# Editing a minibinder against a STAS domain-containing protein

The target was a STAS domain-containing protein from Winogradskyella.

Target sequence: MAITIEENNGIYEVQGPLTVNTAKNFQSHCELIMNHDKQLTIDVQFLTDIDEDGIKAIHALYTNAIYKDCAFFIEGNRSKKLYEAFPFTVAAA

Starting binder sequence: MSKVEEAIKALEEKKGKGSKEFYLSIDLIGLTVYKELGKLDDKEEKEKFMEKAAEQALKVIEKFS

Here is the predicted structure of the unmutated complex.
């Protein structure tokens, strides 16, 4: 399955699975945008699946943002898929 | 005042008021910091990383205010 990333007014809408087969390409694409623009906002409301490799990609993006002094934001007003994939973060909330 | 102190103060002001997206983002930053600190041995490197991570947290706090 493929993941798609489409820009809409400075927000990058992510659709499809963020999993072992898509995570590395997703991370590389996002790092290029973030390093060039010094900012990246992704919208994950249409994410259909996320696994451990997808979670690793998200952590790598925050790491890149911290070291490169870029702004990285995750939006997705429902976040149900994201909460299910990140049980540690839901428990902290 | 350090960026870490600013971030802690701002998080306390937001206590109980943040969206699930906000707290998810803060927790993800925290887990990222935990993993990276485990890779650093030098105290000065750890402190510099913490200041940079606090700057990212402050950006998230401002965005979701």
């Amino acid at each position: 399955m493929a993941i798609t990333i489409e820009e809409n007014n400075g927000i990058y809408e992510v659709q499809g699975p963020l999993t072992v087969n898509t995570a590395k390409n997703f991370q590389s694409h996002c790092e290029l945008i973030m390093n060039h623009d010094k900012q990246l906002t992704i919208d994950v409301q249409f994410l259909t699946d996320i696994d451990e490799d997808g979670i690793k990609a998200i952590h790598a993006l925050y790491t890149n943002a911290i070291y490169k002094d870029c702004a990285f934001f995750i939006e997705g007003n429902r976040s149900k898929k994201l909460y299910e994939a990140f049980p540690f973060t839901v428990a902290a909330a | 005042m350090s960026k870490v102190e600013e971030a802690i103060k701002a998080l306390e002001e937001k206590k109980g008021k943040g969206s699930k997206e906000f707290y998810l983002s803060i927790d993800l930053i925290g887990l990222t910091v935990y993993k990276e600190l485990g890779k650093l041995d030098d105290k000065e490197e750890k402190e510099k990383f913490m200041e940079k991570a606090a700057e990212q947290a402050l950006k998230v706090i401002e965005k979701f205010s």

All structures and binding effects described here were predicted by computation, and none was measured.

## 1. K20R/D27Y/Q56N

In the binder's helix 2, K20 and D27 only grazed target Y83 and T89, respectively. In helix 3, Q56 touched target I66 and hydrogen-bonded to the F72 backbone.

The mutant ranked better and became the current lead. Y27 rested against target F86 and F88, N56 moved its hydrogen bond to the target's C70 backbone, and R20 remained peripheral. The new aromatic packing plausibly helped, although no edit was tested alone.

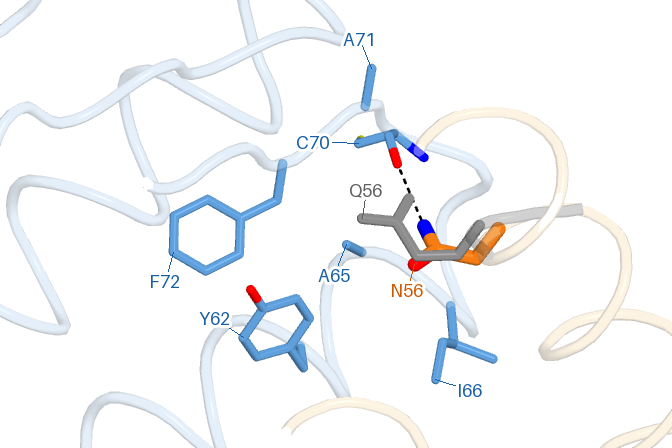
Q56N near target I66, C70 and F72, with the old side chain gray, the new one orange and target residues blue. Only one of the repeated predictions is pictured each time, with dashes for its possible hydrogen bonds; the text counts only contacts that most of the models share.

## 2. L24I/A53P/K63A

Binder L24 lay against target L82 and Y83. In helix 3, A53 touched target I66, while K63 met target F73 and formed a salt bridge with E75.

These edits were expected to hurt badly, and no reliable binding arrangement emerged. Proline, lacking a backbone amide hydrogen, may have disrupted helix 3, and alanine could not supply the salt bridge.

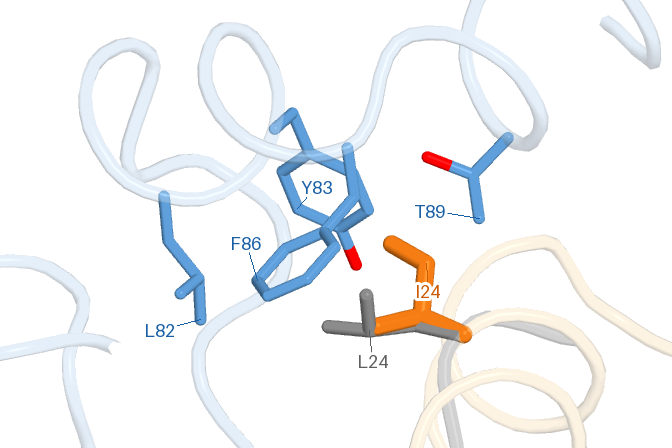
L24I overlaid on the earlier design's pose, beside target L82, Y83 and F86.

## 3. L31F/T32V/N56L

In helix 2, L31 touched target H59, and T32 hydrogen-bonded to that histidine while contacting Y62 and T63. Binder N56 engaged target I66 and the C70 backbone.

This mutant ranked better, and its edits joined the current lead. F31 stayed on target H59, V32 covered target H59, Y62 and T63, and L56 fitted against target Y62, I66 and A71. The salt bridge to target D69 passed from binder K59 to K52. Together, the changes suggested that nonpolar packing around target Y62 was worth more than the surrendered hydrogen bonds.

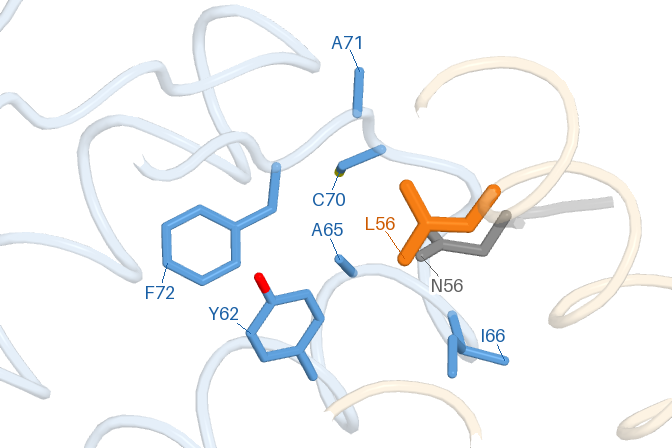
N56L among target Y62, I66 and A71.

## 4. E21P/F31E/V60N

Binder E21, in helix 2, touched target E75 and hydrogen-bonded to G76, N77 and Y83. F31 leaned on target H59, and V60, in helix 3, on target F73.

The combination ranked worse. P21 kept only a contact with target N77, while E31 and N60 gained hydrogen bonds to target H59 and the F72 backbone. Binder V32 and L56 both lost target Y62. The new bonds probably failed to repay the cost of taking polar groups out of water.

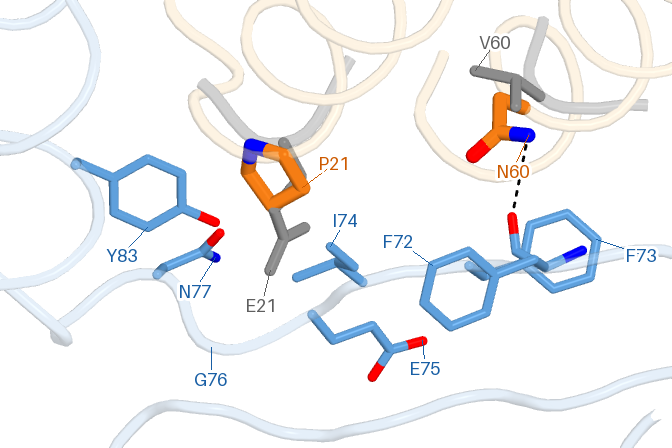
E21P and V60N with target F72, F73, G76 and N77.

## 5. E21P/Y34K/K35E

Binder E21 held hydrogen bonds to target G76, N77 and Y83, whereas Y34 and K35, farther along helix 2, had no lasting target contacts.

The ranking was essentially unchanged, so the current lead stayed. P21 touched only target N77, K34 and E35 found no partners, and binder F64 lost target E75. The hydrogen bonds of E21 therefore appeared dispensable, at least alongside these edits.

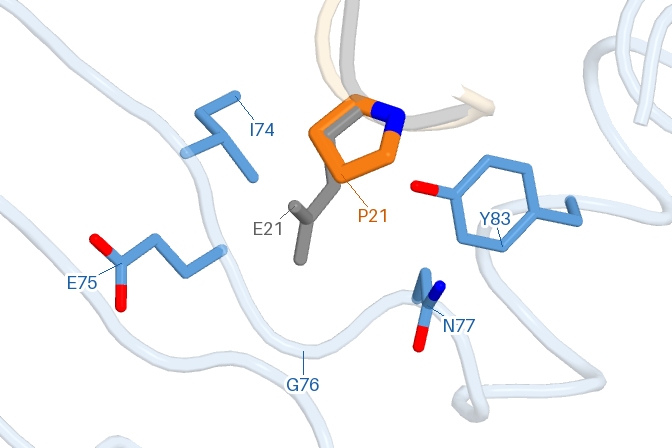
E21P beside target G76, N77 and Y83.

## 6. L24W/V32Q/K63L

Binder L24 nestled among target L82, Y83 and F86, and V32 among target H59, Y62 and T63. K63 lay along target F73 and paired with E75.

The mutant ranked far worse and could not be placed with confidence. Oversized tryptophan, polar glutamine at a packed site and removal of the salt bridge were all possible causes.

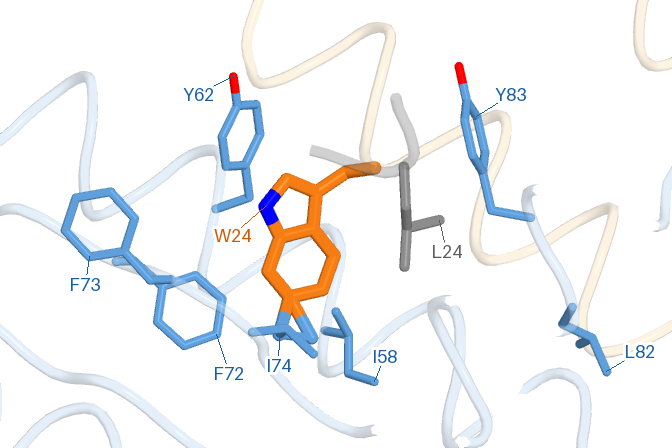
L24W with target Y62, I74, L82 and Y83.

## 7. R20E/L40I/L56Q

In the current lead, R20 hydrogen-bonded to the target's N77 backbone and touched Y83 and A93. Binder loop residue L40 brushed target Y67, and L56 contacted target Y62, I66 and A71.

The edits were expected to hurt. E20 merely skimmed target K80, and I40 remained marginal. Q56 kept target I66 but traded Y62 and A71 for a hydrogen bond to the F72 backbone. Lost packing at binder positions 20 and 56 offered a likely explanation.

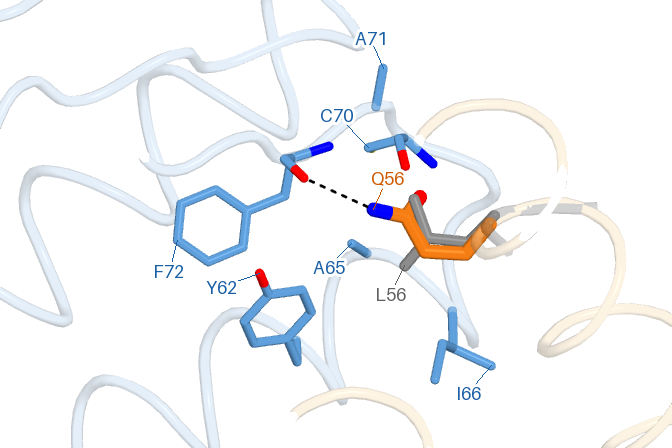
L56Q near target Y62, I66 and F72.

## 8. L28V/L40D/F64Y

Binder L28, in helix 2, sat among target I58, Y62 and F86. L40 hardly reached target Y67, and F64, in helix 3, covered target F73 and E75.

A far worse ranking followed, without a dependable model of the complex. Valine, shorter and less suited to helices than leucine, may have underfilled the hydrophobic site, though the other edits could have contributed.

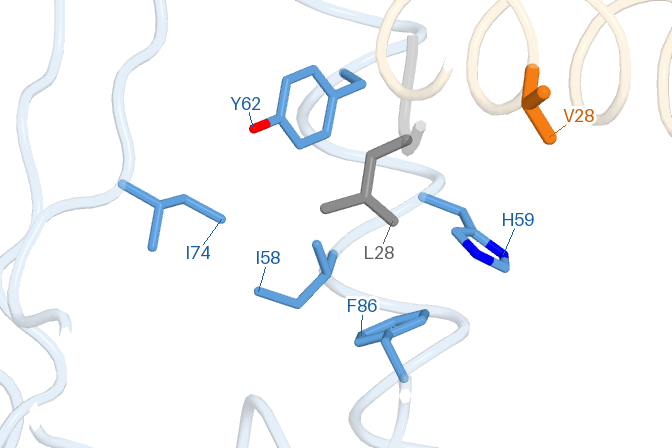
L28V overlaid on the earlier design's pose, near target I58, Y62 and F86.

## 9. R20H/L28P/F49I

Binder R20 engaged target N77, Y83 and A93, and L28 met target I58, Y62 and F86. F49, in helix 3, spanned target I66 and Y67.

This set was expected to hurt greatly. H20 retained only target Y83, P28 lost target I58, and I49 lost target I66. Binder S25 gained hydrogen bonds, but L56 came away from target Y62 and I66. Proline may have distorted helix 2 and shifted the wider interface.

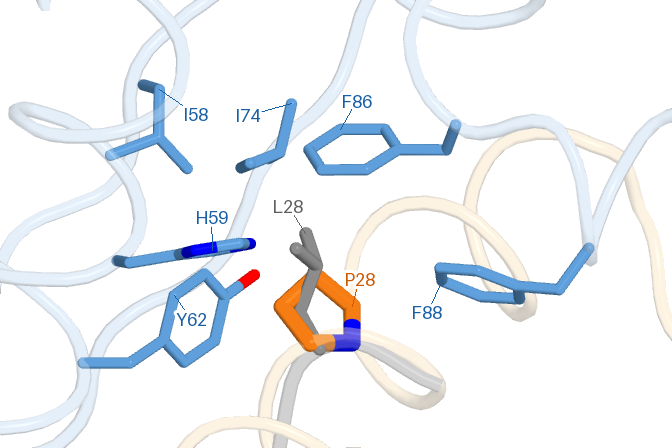
L28P among target I58, Y62 and F86.

## 10. I29R/E36K/F49K

In helix 2, I29 touched target Y62, and E36 hydrogen-bonded to target Y67. Binder F49 rested on target I66 and Y67.

The mutant ranked far worse, leaving its placement uncertain. Three new positive charges probably suited this aromatic and aliphatic face of the target poorly.

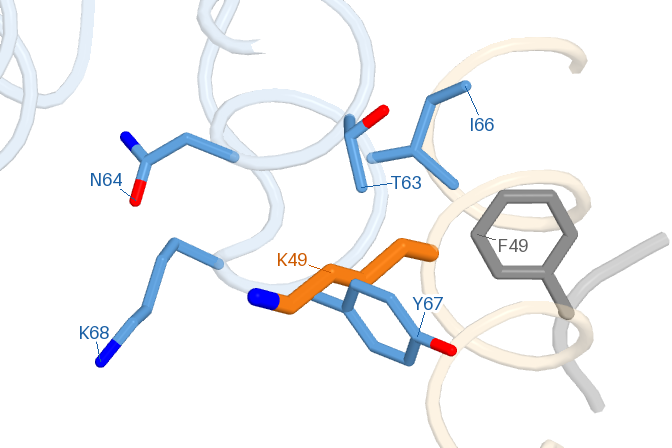
F49K overlaid on the earlier design's pose, beside target I66 and Y67.

## 11. E21K/F31Y/F49P

Binder E21 hydrogen-bonded to the target's G76–N77 loop, F31 contacted target H59, and F49 covered target I66 and Y67.

Together these were expected to hurt severely. With no trustworthy pose, contacts could not explain why, but proline would both remove an aromatic ring and risk bending helix 3.

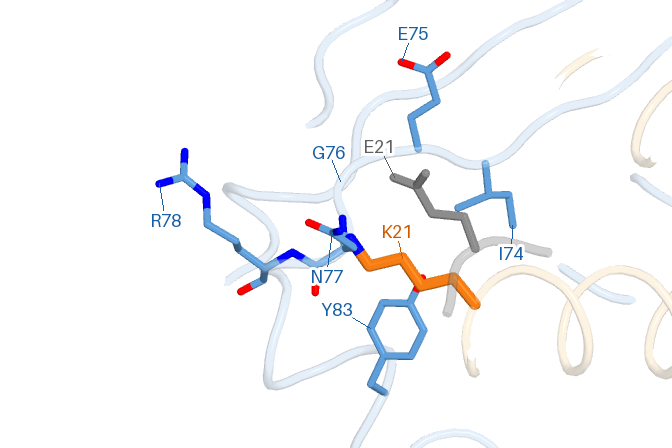
E21K overlaid on the earlier design's pose, near target E75, G76 and N77.

## 12. Y23V/F31H/E36Q

Along binder helix 2, Y23 grazed target T89, F31 met target H59, and E36 lay against target Y67 and hydrogen-bonded to it.

The result ranked far worse and yielded no convincing complex. The old contacts did not readily account for so large a drop.

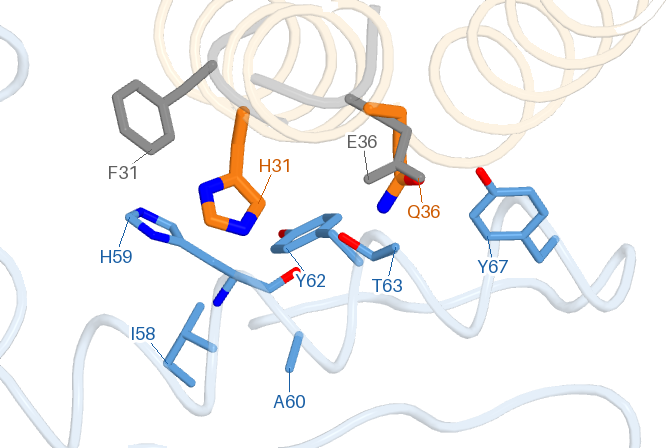
F31H and E36Q overlaid on the earlier design's pose, with target H59 and Y67.

## 13. R20E/V32T/L56E

Binder R20 reached target N77, Y83 and A93, while V32 and L56 both pressed on target Y62 and its surroundings.

These edits ranked far worse, with no reliable pose to inspect. Burying glutamate in leucine's nonpolar site was plausibly costly, although the charge reversal and threonine's added hydroxyl could have shared the blame.

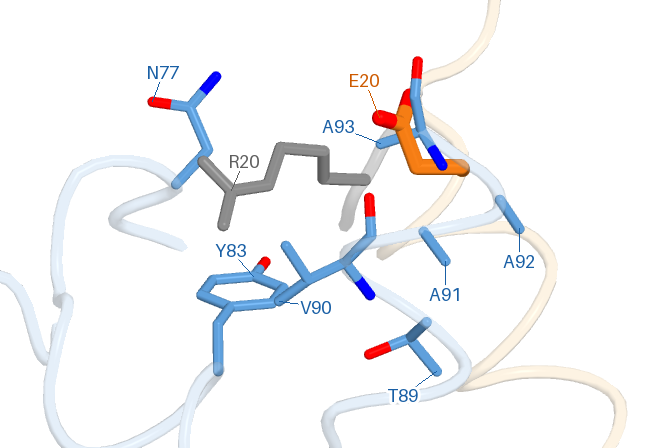
R20E overlaid on the earlier design's pose, near target N77, Y83 and A93.

## 14. R20Y/E21D/F31I

Binder R20 and E21 both hydrogen-bonded to the target's N77 backbone, and F31 leaned on target H59.

Little change in binding was expected, and the current lead was kept. Y20 contacted target N77 and K80, D21 preserved the bonds to the target's G76 and N77 backbone, and I31 switched to target F86. These positions seemed able to accept alternative contacts.

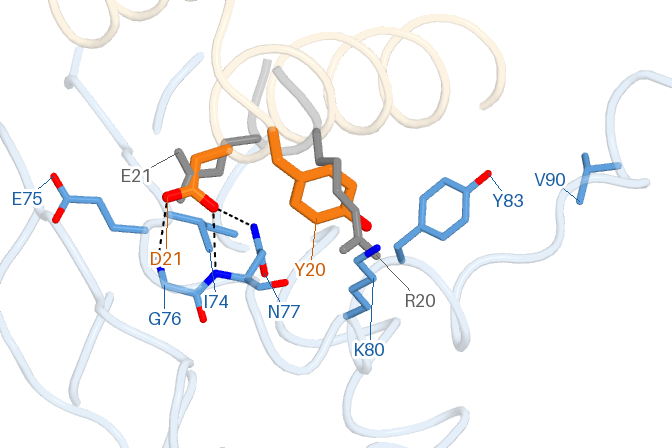
R20Y and E21D beside target G76, N77 and K80.

## 15. Y27H/L28W/L56M

Binder Y27 lay on target F86 and T89, L28 on target I58, Y62 and F86, and L56 on target Y62, I66 and A71.

The mutant ranked worse. W28 added target I55 and H59, and M56 added target F72. However, H27 lost target T89, and binder V32 lost target Y62. Tryptophan may have crowded its neighbors, so touching more residues need not have meant fitting better.

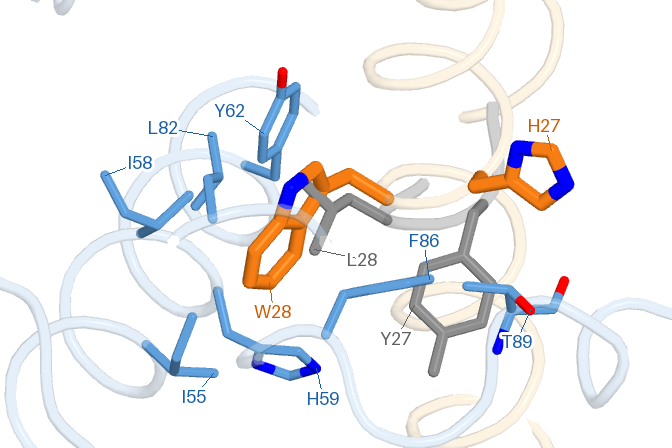
Y27H and L28W with target I55, I58, Y62 and F86.

## 16. R20K/Y27D/V32T

Binder R20 contacted target N77, Y83 and A93, Y27 covered target F86 and T89, and V32 met target H59, Y62 and T63.

The changes were expected to hurt. K20 kept only target Y83, and T32 lost target H59. D27 left target F86, touching F88 and hydrogen-bonding to the T89 backbone. Once more, a new hydrogen bond apparently did not make up for lost packing.

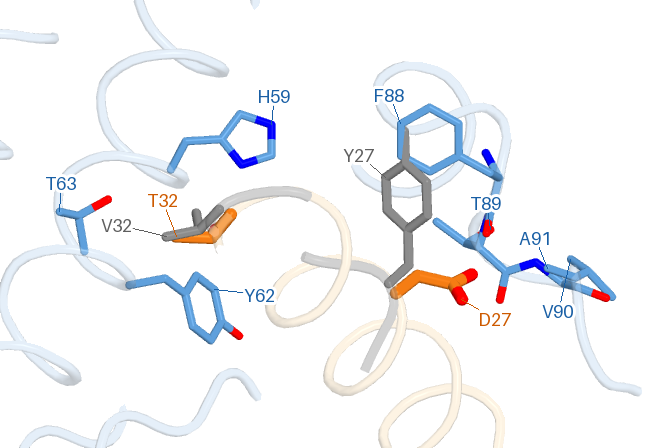
Y27D and V32T near target H59, Y62, F88 and T89.

## What this target wants from a binder

The best design was mutant 3, which ranked far better than the start and had a confidently predicted interface. It carried K20R/D27Y/L31F/T32V/Q56L.

Final binder sequence: MSKVEEAIKALEEKKGKGSREFYLSIYLIGFVVYKELGKLDDKEEKEKFMEKAAELALKVIEKFS

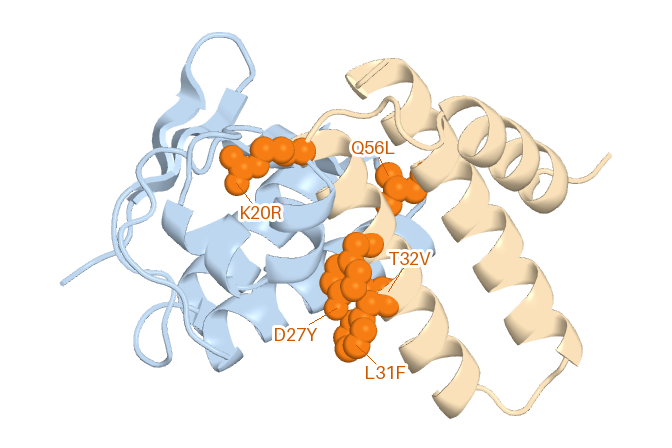
The final complex, with the target pale blue, the binder pale orange and side chains that differ from the start as orange spheres.

The predictions favored a largely nonpolar face across binder helices 2 and 3. Medium-sized aliphatic side chains at 28, 29, 32 and 56 surrounded target Y62, while leucine at 24 and tyrosine at 27 covered target F86. Binder F49 and A53 met target I66, and binder V60 and F64 met target F73. Because edits came in groups, these individual preferences remained inferences.

Around that core, the favored design kept binder R20 near target N77, E36 on target Y67, and K52 and K63 paired with target D69 and E75. Binder positions 20, 21 and 31 tolerated some substitutions, though both mutants with glutamate at 20 ranked lower.

The predictions argued against proline at binder positions 28, 49 and 53, tryptophan at 24 or 28, and polar or charged replacements in the packed core, even those that gained a hydrogen bond.